# Reading a nanobody interface with nitrate reductase

The target, nitrate reductase: MTAAEQETRLRELLMQHPFLTRDLAHVEALKLPHWCISAGYIRNYVWDCLHGKEQPTPLNDVDVLYYDAADLSEDREKRCEKQLIEACPHYRWSVKNQARMHQKSNLRPYKSVKDAMKHWPETATAVGVTLDKEGQLEIIAPHGLNDLFGLLVRQSRYFGDRSYFLSRIERKRWLEIWPKLIVVD

The starting nanobody: QVQLQESGGGLVQPGSSLRLSCAASGFSLGDYSMHWVRQAPGKGPEWVSIISGRTGRTNYATSVKGRFSISRDNPSKTLYLQMNSLRPEDSAVYYCAREEGDSDYGGPFADIDYRGQGTQVTVSS

The target site is rich in basic residues, including R43, R92, K96, K104, R168, R171 and K172. Among them lie the acidic strand residues D61 and D63 and packing surfaces such as L65, W120, F159 and Y164. The nanobody meets this site with an acidic CDR3 loop, supported by CDR2 and the framework.

Numbering is sequential along each chain, with no antibody scheme. All structures and effects here come from computed comparisons, and none is measured. Each step makes substitutions in the incumbent, the best binder so far.

## Step 1: D102T and F109Q

How do D102T and F109Q, both in CDR3, affect this binder?

Prediction: It probably underperforms the starting design, which stays.

Binder D102 hydrogen-bonds to target N60 and forms a salt bridge with target K172, while F109 rests against target K104 and S105. The variant cannot be placed reliably. Losing the charge, the aromatic ring or both may be responsible.

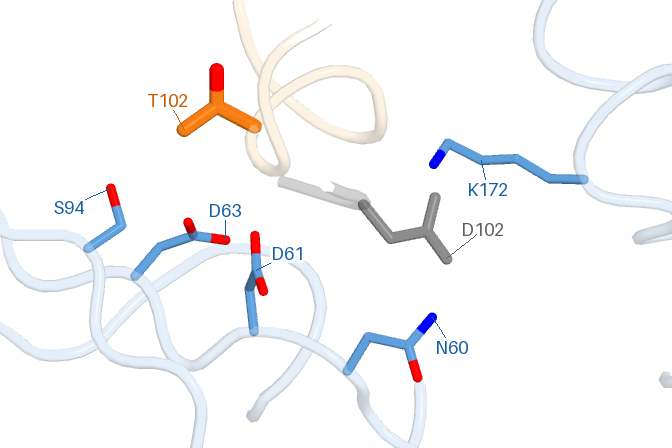
D102T overlaid on the earlier pose near target N60 and K172, with the old side chain gray, the new one orange and target residues blue. In every panel, a dashed line is a polar contact in that particular model; the description keeps to bonds found in a majority of the models.

## Step 2: E99M and A110G

Do E99M and A110G in CDR3 hurt binding?

Prediction: Yes, modelled binding weakens, and neither is kept.

Methionine cannot replace the salt bridge from binder E99 to target R171. A110 only grazes target M101 and K104, but glycine there could loosen the loop. No dependable pose emerges to check either explanation.

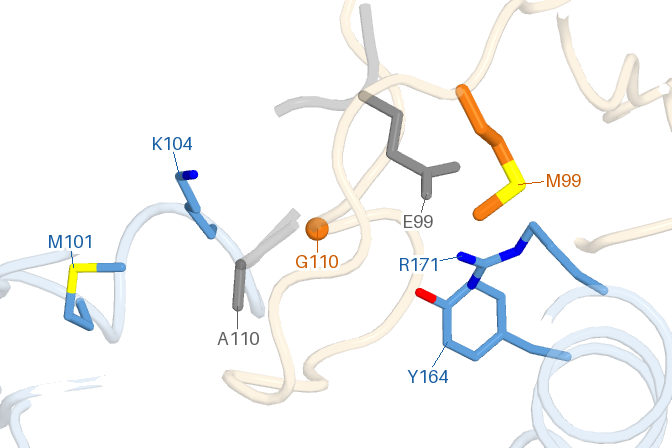
E99M and A110G with target M101, K104, Y164 and R171.

## Step 3: A110H and I112Y

How is the thermodynamic favourability of binding affected by A110H and I112Y in CDR3?

Prediction: It is expected to go down, so the incumbent stays.

Binder A110 lies close to target K104, to which I112 makes a backbone hydrogen bond. Two bulky rings might crowd this stretch, although the variant's placement is too uncertain to tell.

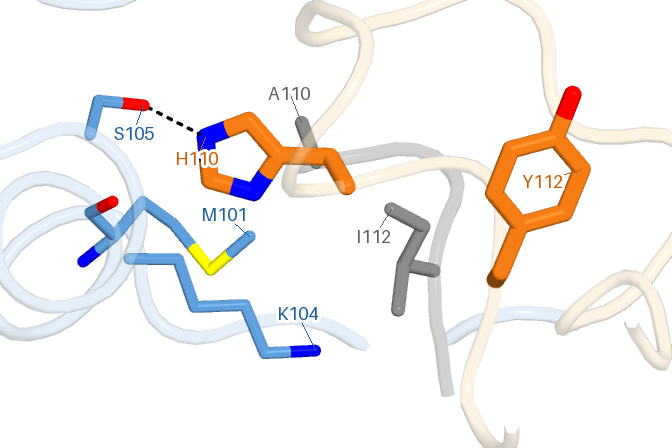
A110H and I112Y with target M101, K104 and S105.

## Step 4: I50E and R57E

How does a binder with I50E and R57E in CDR2 compare with the incumbent?

Prediction: It probably falls short, and the pair is dropped.

Binder R57 sits near the like-charged target R173, and I50 lies against target R171, so glutamates look complementary. Yet no convincing pose results. Perhaps the nonpolar contact of I50 matters more than added charge: arginine offers a surface to pack against, too.

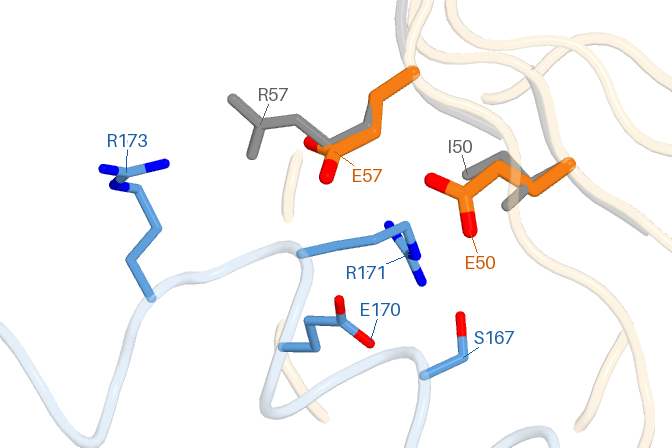
I50E and R57E overlaid on the earlier pose, with target E170, R171 and R173.

## Step 5: R54K and E100D

Do R54K in CDR2 and E100D in CDR3 hurt binding?

Prediction: No, they improve predicted binding, and both enter the incumbent.

Neither residue at binder position 54 holds a steady contact. D100 keeps the salt bridge to target K96, and the shorter side chain no longer approaches the acidic target E81. Elsewhere, binder R57 leaves the vicinity of target R173, and D102 loses its hydrogen bond to target N60. Reduced repulsion is a plausible reason, but neither substitution can be credited alone.

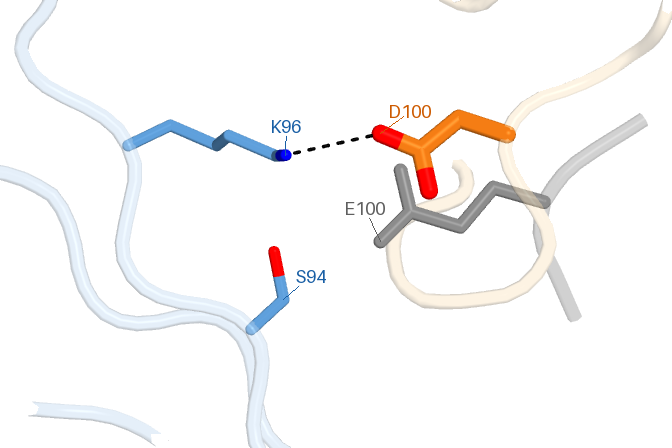
E100D with target S94 and K96.

## Step 6: E99Q and S103W

What happens to the favourability of binding with E99Q and S103W in CDR3?

Prediction: It is computed to fall sharply, and the incumbent stays.

Glutamine lacks the charge that pairs binder E99 with target R171. Tryptophan adds great bulk where S103 just brushes target D63, S94 and K96. Either could be costly, and there is no reliable pose to inspect.

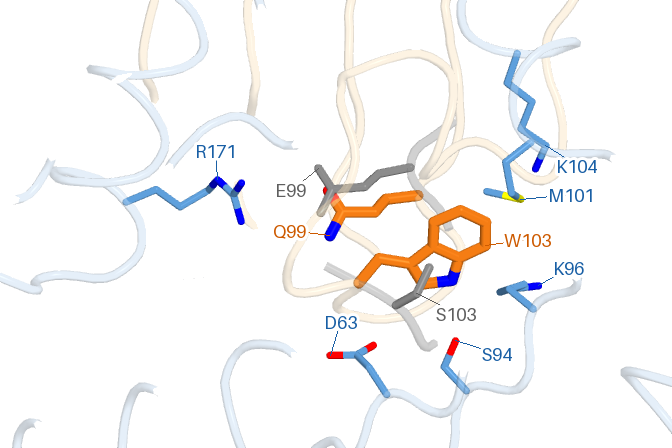
S103W and E99Q with target D63, S94, K96 and R171.

## Step 7: G101Y and F109T

How does the binder fare with G101Y and F109T in CDR3?

Prediction: It probably does far worse than the incumbent and is set aside.

Binder G101 hardly reaches target R92, whereas Y101 packs against target R92 and S94. F109 leans on target S105, while T109 contacts target K104 and hydrogen-bonds to its backbone. These new contacts do not explain the loss. The loop may need glycine's flexibility or phenylalanine's ring.

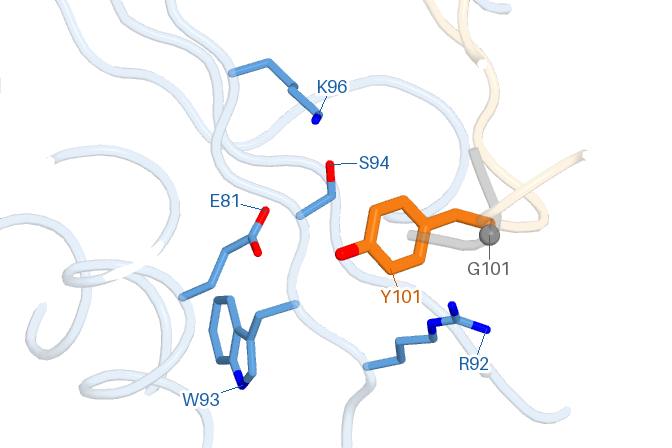
G101Y with target R92, W93 and S94.

## Step 8: D102P and I112Y

Is binding harmed by D102P and I112Y in CDR3?

Prediction: Yes, modelled binding suffers greatly, and neither is retained.

In this incumbent, D102 lies near the like-charged target E81, and I112 keeps its backbone bond to target K104. Proline removes the acid but constrains the backbone, and tyrosine adds bulk. With no trustworthy pose, a distorted loop remains a guess.

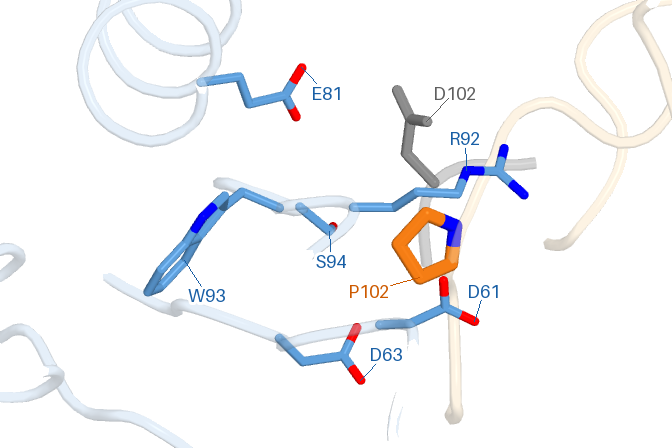
D102P with target D61, D63, E81 and R92.

## Step 9: Y105W and G107F

How does the favourability of binding respond to Y105W and G107F in CDR3?

Prediction: It is expected to drop steeply, leaving the incumbent in place.

Binder Y105 packs against target D63, L65 and W120 and hydrogen-bonds to target Q98. Tryptophan, lacking the hydroxyl, trades target L65 and Q98 for K96 and M101. G107 skims target P121, F159 and Y164, whereas F107 settles on target M101, K104 and S105.

The loop's salt bridges rearrange, and framework W47 loses its backbone bond to target D161 and its contact with target S163. The larger rings seem to be accommodated at the expense of the wider fit.

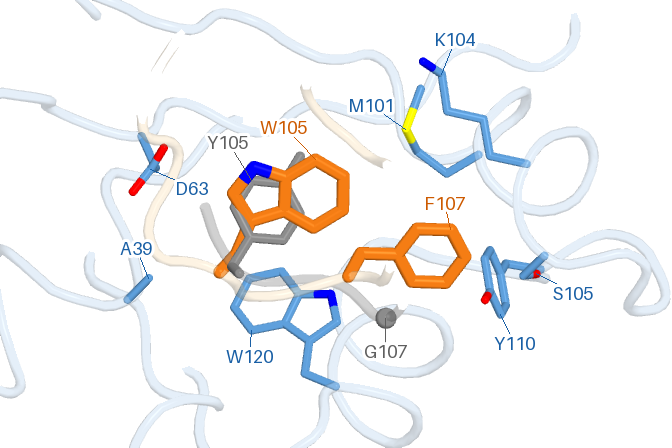
Y105W and G107F with target D63, M101, K104, S105 and W120.

## Step 10: K54I and I112Y

How does a binder with K54I in CDR2 and I112Y in CDR3 measure up?

Prediction: It probably trails the incumbent and is not kept.

Binder I54 finds target N60, where K54 has no steady partner, but Y112 loses the backbone bond to target K104. The pose shifts, and framework W47 gives up its contacts with target D161, S163 and Y164. Every pair containing I112Y has lost ground, which casts suspicion on tyrosine without isolating it.

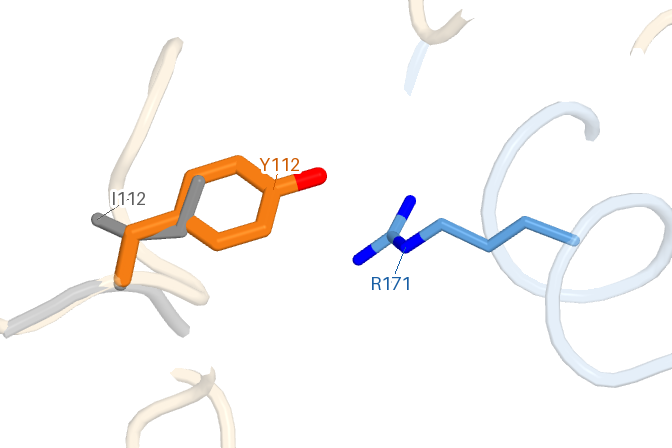
I112Y near target R171, with the old binder overlaid on the new pose.

## Step 11: S103P and A110H

Do S103P and A110H in CDR3 weaken binding?

Prediction: Yes, predicted binding is much weaker, and the incumbent stays.

Binder position 103 touches the target only lightly before and after, while H110 turns a glancing contact with target M101 into packing. Salt bridges to target R92 and K172 appear, but framework W47 again loses its bond to target D161. The contacts alone hardly account for so large a decline.

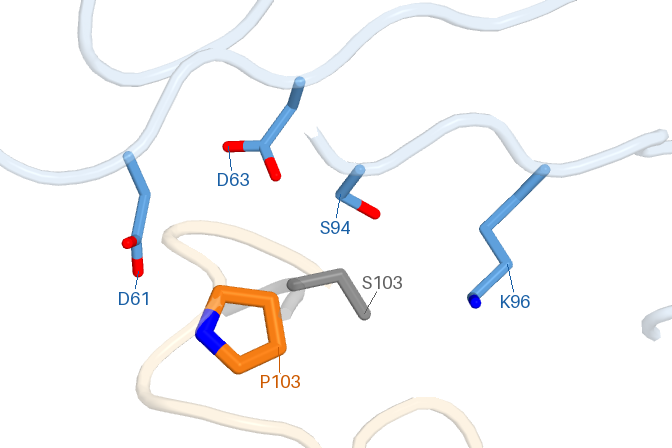
S103P with target D61, D63, S94 and K96.

## Step 12: D111G and I112M

How is the favourability of binding affected by D111G and I112M in CDR3?

Prediction: It is computed to rise sharply, and both join the incumbent.

Binder D111 only brushes target Y164 and R168, and G111 has no steady contact. M112 preserves the backbone bond to target K104, while S103 gains a hydrogen bond to target D63. The benefit may be indirect: glycine's freedom, the removal of an unpaired charge or methionine's unbranched chain could help the loop settle.

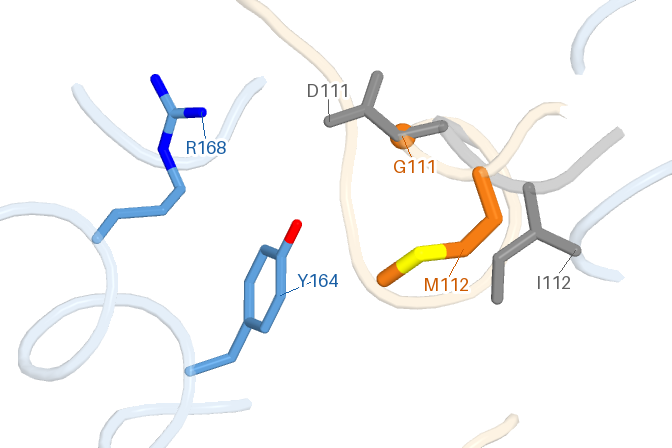
D111G and I112M with target Y164 and R168.

## Step 13: D104G and G106N

Where do D104G and G106N in CDR3 leave the binder relative to the incumbent?

Prediction: It probably underperforms, so both are discarded.

Although near the acidic target D63, binder D104 forms salt bridges with target R43, R168 and K172 and hydrogen-bonds to the backbone of target G40. G104 retains only faint contacts. N106 loses the backbone bond that G106 makes to target Y164, and the binder adopts a different pose. This suggests that an anchor has been removed.

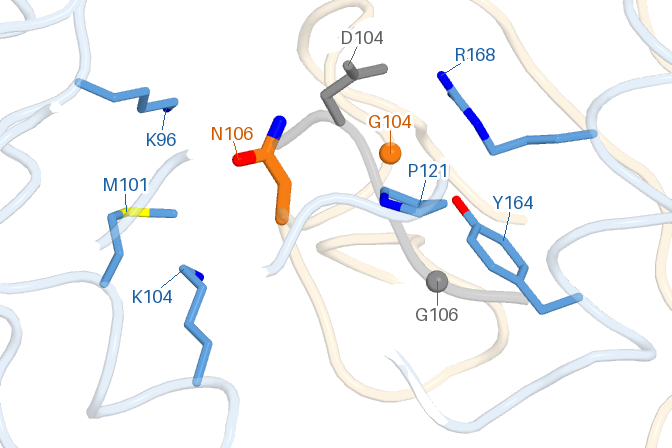
D104G and G106N with target K104, Y164 and R168, the old binder overlaid on the new pose.

## Step 14: D100E and A110V

Do D100E and A110V in CDR3 hurt binding?

Prediction: No, modelled binding is essentially unchanged, and the incumbent stays.

Binder E100 keeps the salt bridge to target K96 and also reaches target R92, but G101 and D102 lose their bonds to that arginine. V110, like alanine, merely skims target M101, K104 and S105. Gains and losses may cancel, which cautions against reading step 5 as a general preference for aspartate.

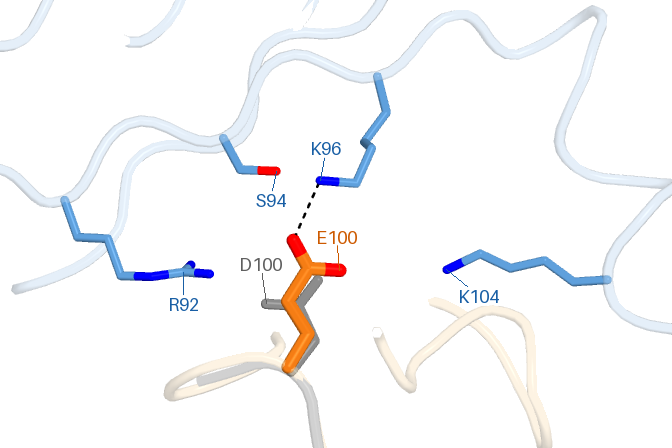
D100E with target R92, S94 and K96.

## Step 15: H35V and D102H

What do H35V in CDR1 and D102H in CDR3 do to the favourability of binding?

Prediction: It is expected to fall a long way, and neither is carried forward.

Valine loses the light contact of binder H35 with target Y164 and R171. H102 hydrogen-bonds to target D61 and R92 but forfeits aspartate's salt bridge to the latter. The bonds from G101 to target R92 and from S103 to target D63 also vanish. The new hydrogen bonds may be poor compensation, though H35V could contribute too.

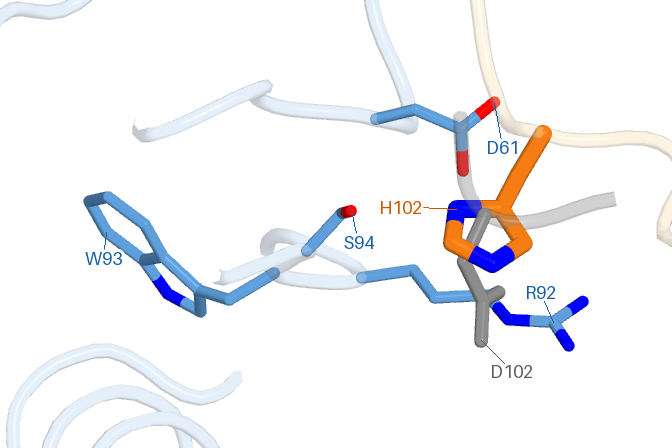
D102H with target D61, R92 and S94.

## Step 16: E99K and D104S

How does a binder with E99K and D104S in CDR3 compare with the incumbent?

Prediction: It probably performs far worse, and the incumbent stays.

Binder K99 reverses the charge and loses the salt bridge to target R171. S104 makes backbone bonds to target Y164 and R168 but none of aspartate's salt bridges. Binder G101 and D102 also lose bonds to target R92, and Y105 its bond to target Q98. Removing acids from so basic a site is the likely cause.

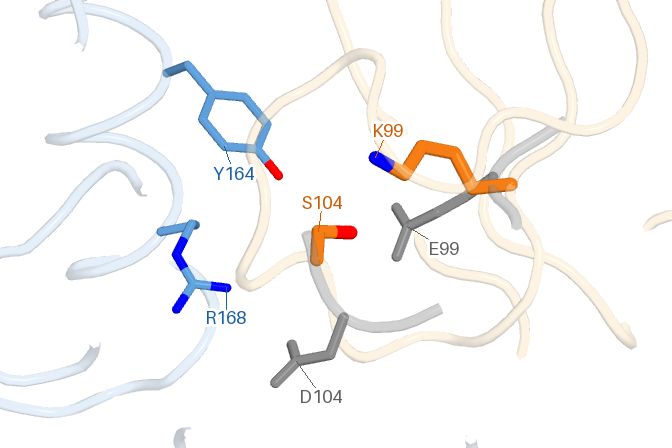
D104S and E99K with target Y164 and R168, the old binder overlaid on the new pose.

## What this target wants from a binder

The best design comes from step 12, carries R54K, E100D, D111G and I112M, and is predicted to bind far better than the start, with a confidently modelled interface.

Its sequence: QVQLQESGGGLVQPGSSLRLSCAASGFSLGDYSMHWVRQAPGKGPEWVSIISGKTGRTNYATSVKGRFSISRDNPSKTLYLQMNSLRPEDSAVYYCAREDGDSDYGGPFAGMDYRGQGTQVTVSS

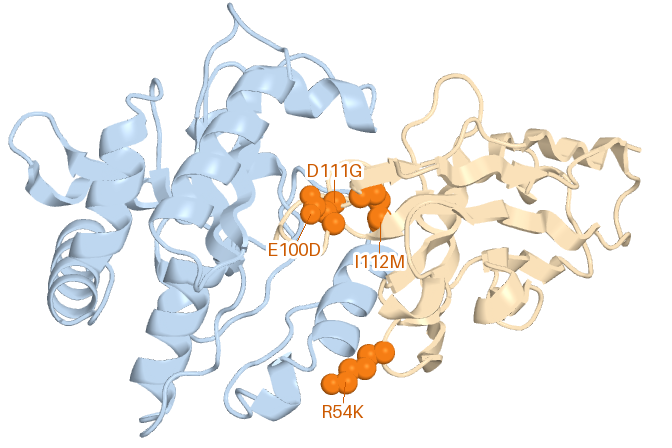
The final complex, with the target pale blue, the binder pale orange and side chains that differ from the start as orange spheres.

The predictions favor CDR3 acids facing the target's basic residues: E99 at target R171, aspartate or glutamate at position 100 for target K96, D102 at target R92, and D104 among target R43, R168 and K172. They also favor keeping Y105 against target L65 and W120, P108 against target F159 and Y164, and F109 against target K104. Outside CDR3, aromatic W47 lies on the target helix around Y164, and nonpolar I50 meets target R171.

Small residues at binder positions 101, 103, 106 and 107 appear to suit the loop, as does G111 together with M112. Since every substitution comes paired, these individual preferences are inferences. The predictions argue against removing salt-bridging acids, adding bulky rings or prolines to CDR3, acidifying binder positions 50 and 57 together, and gaining local contacts at the expense of those made by W47.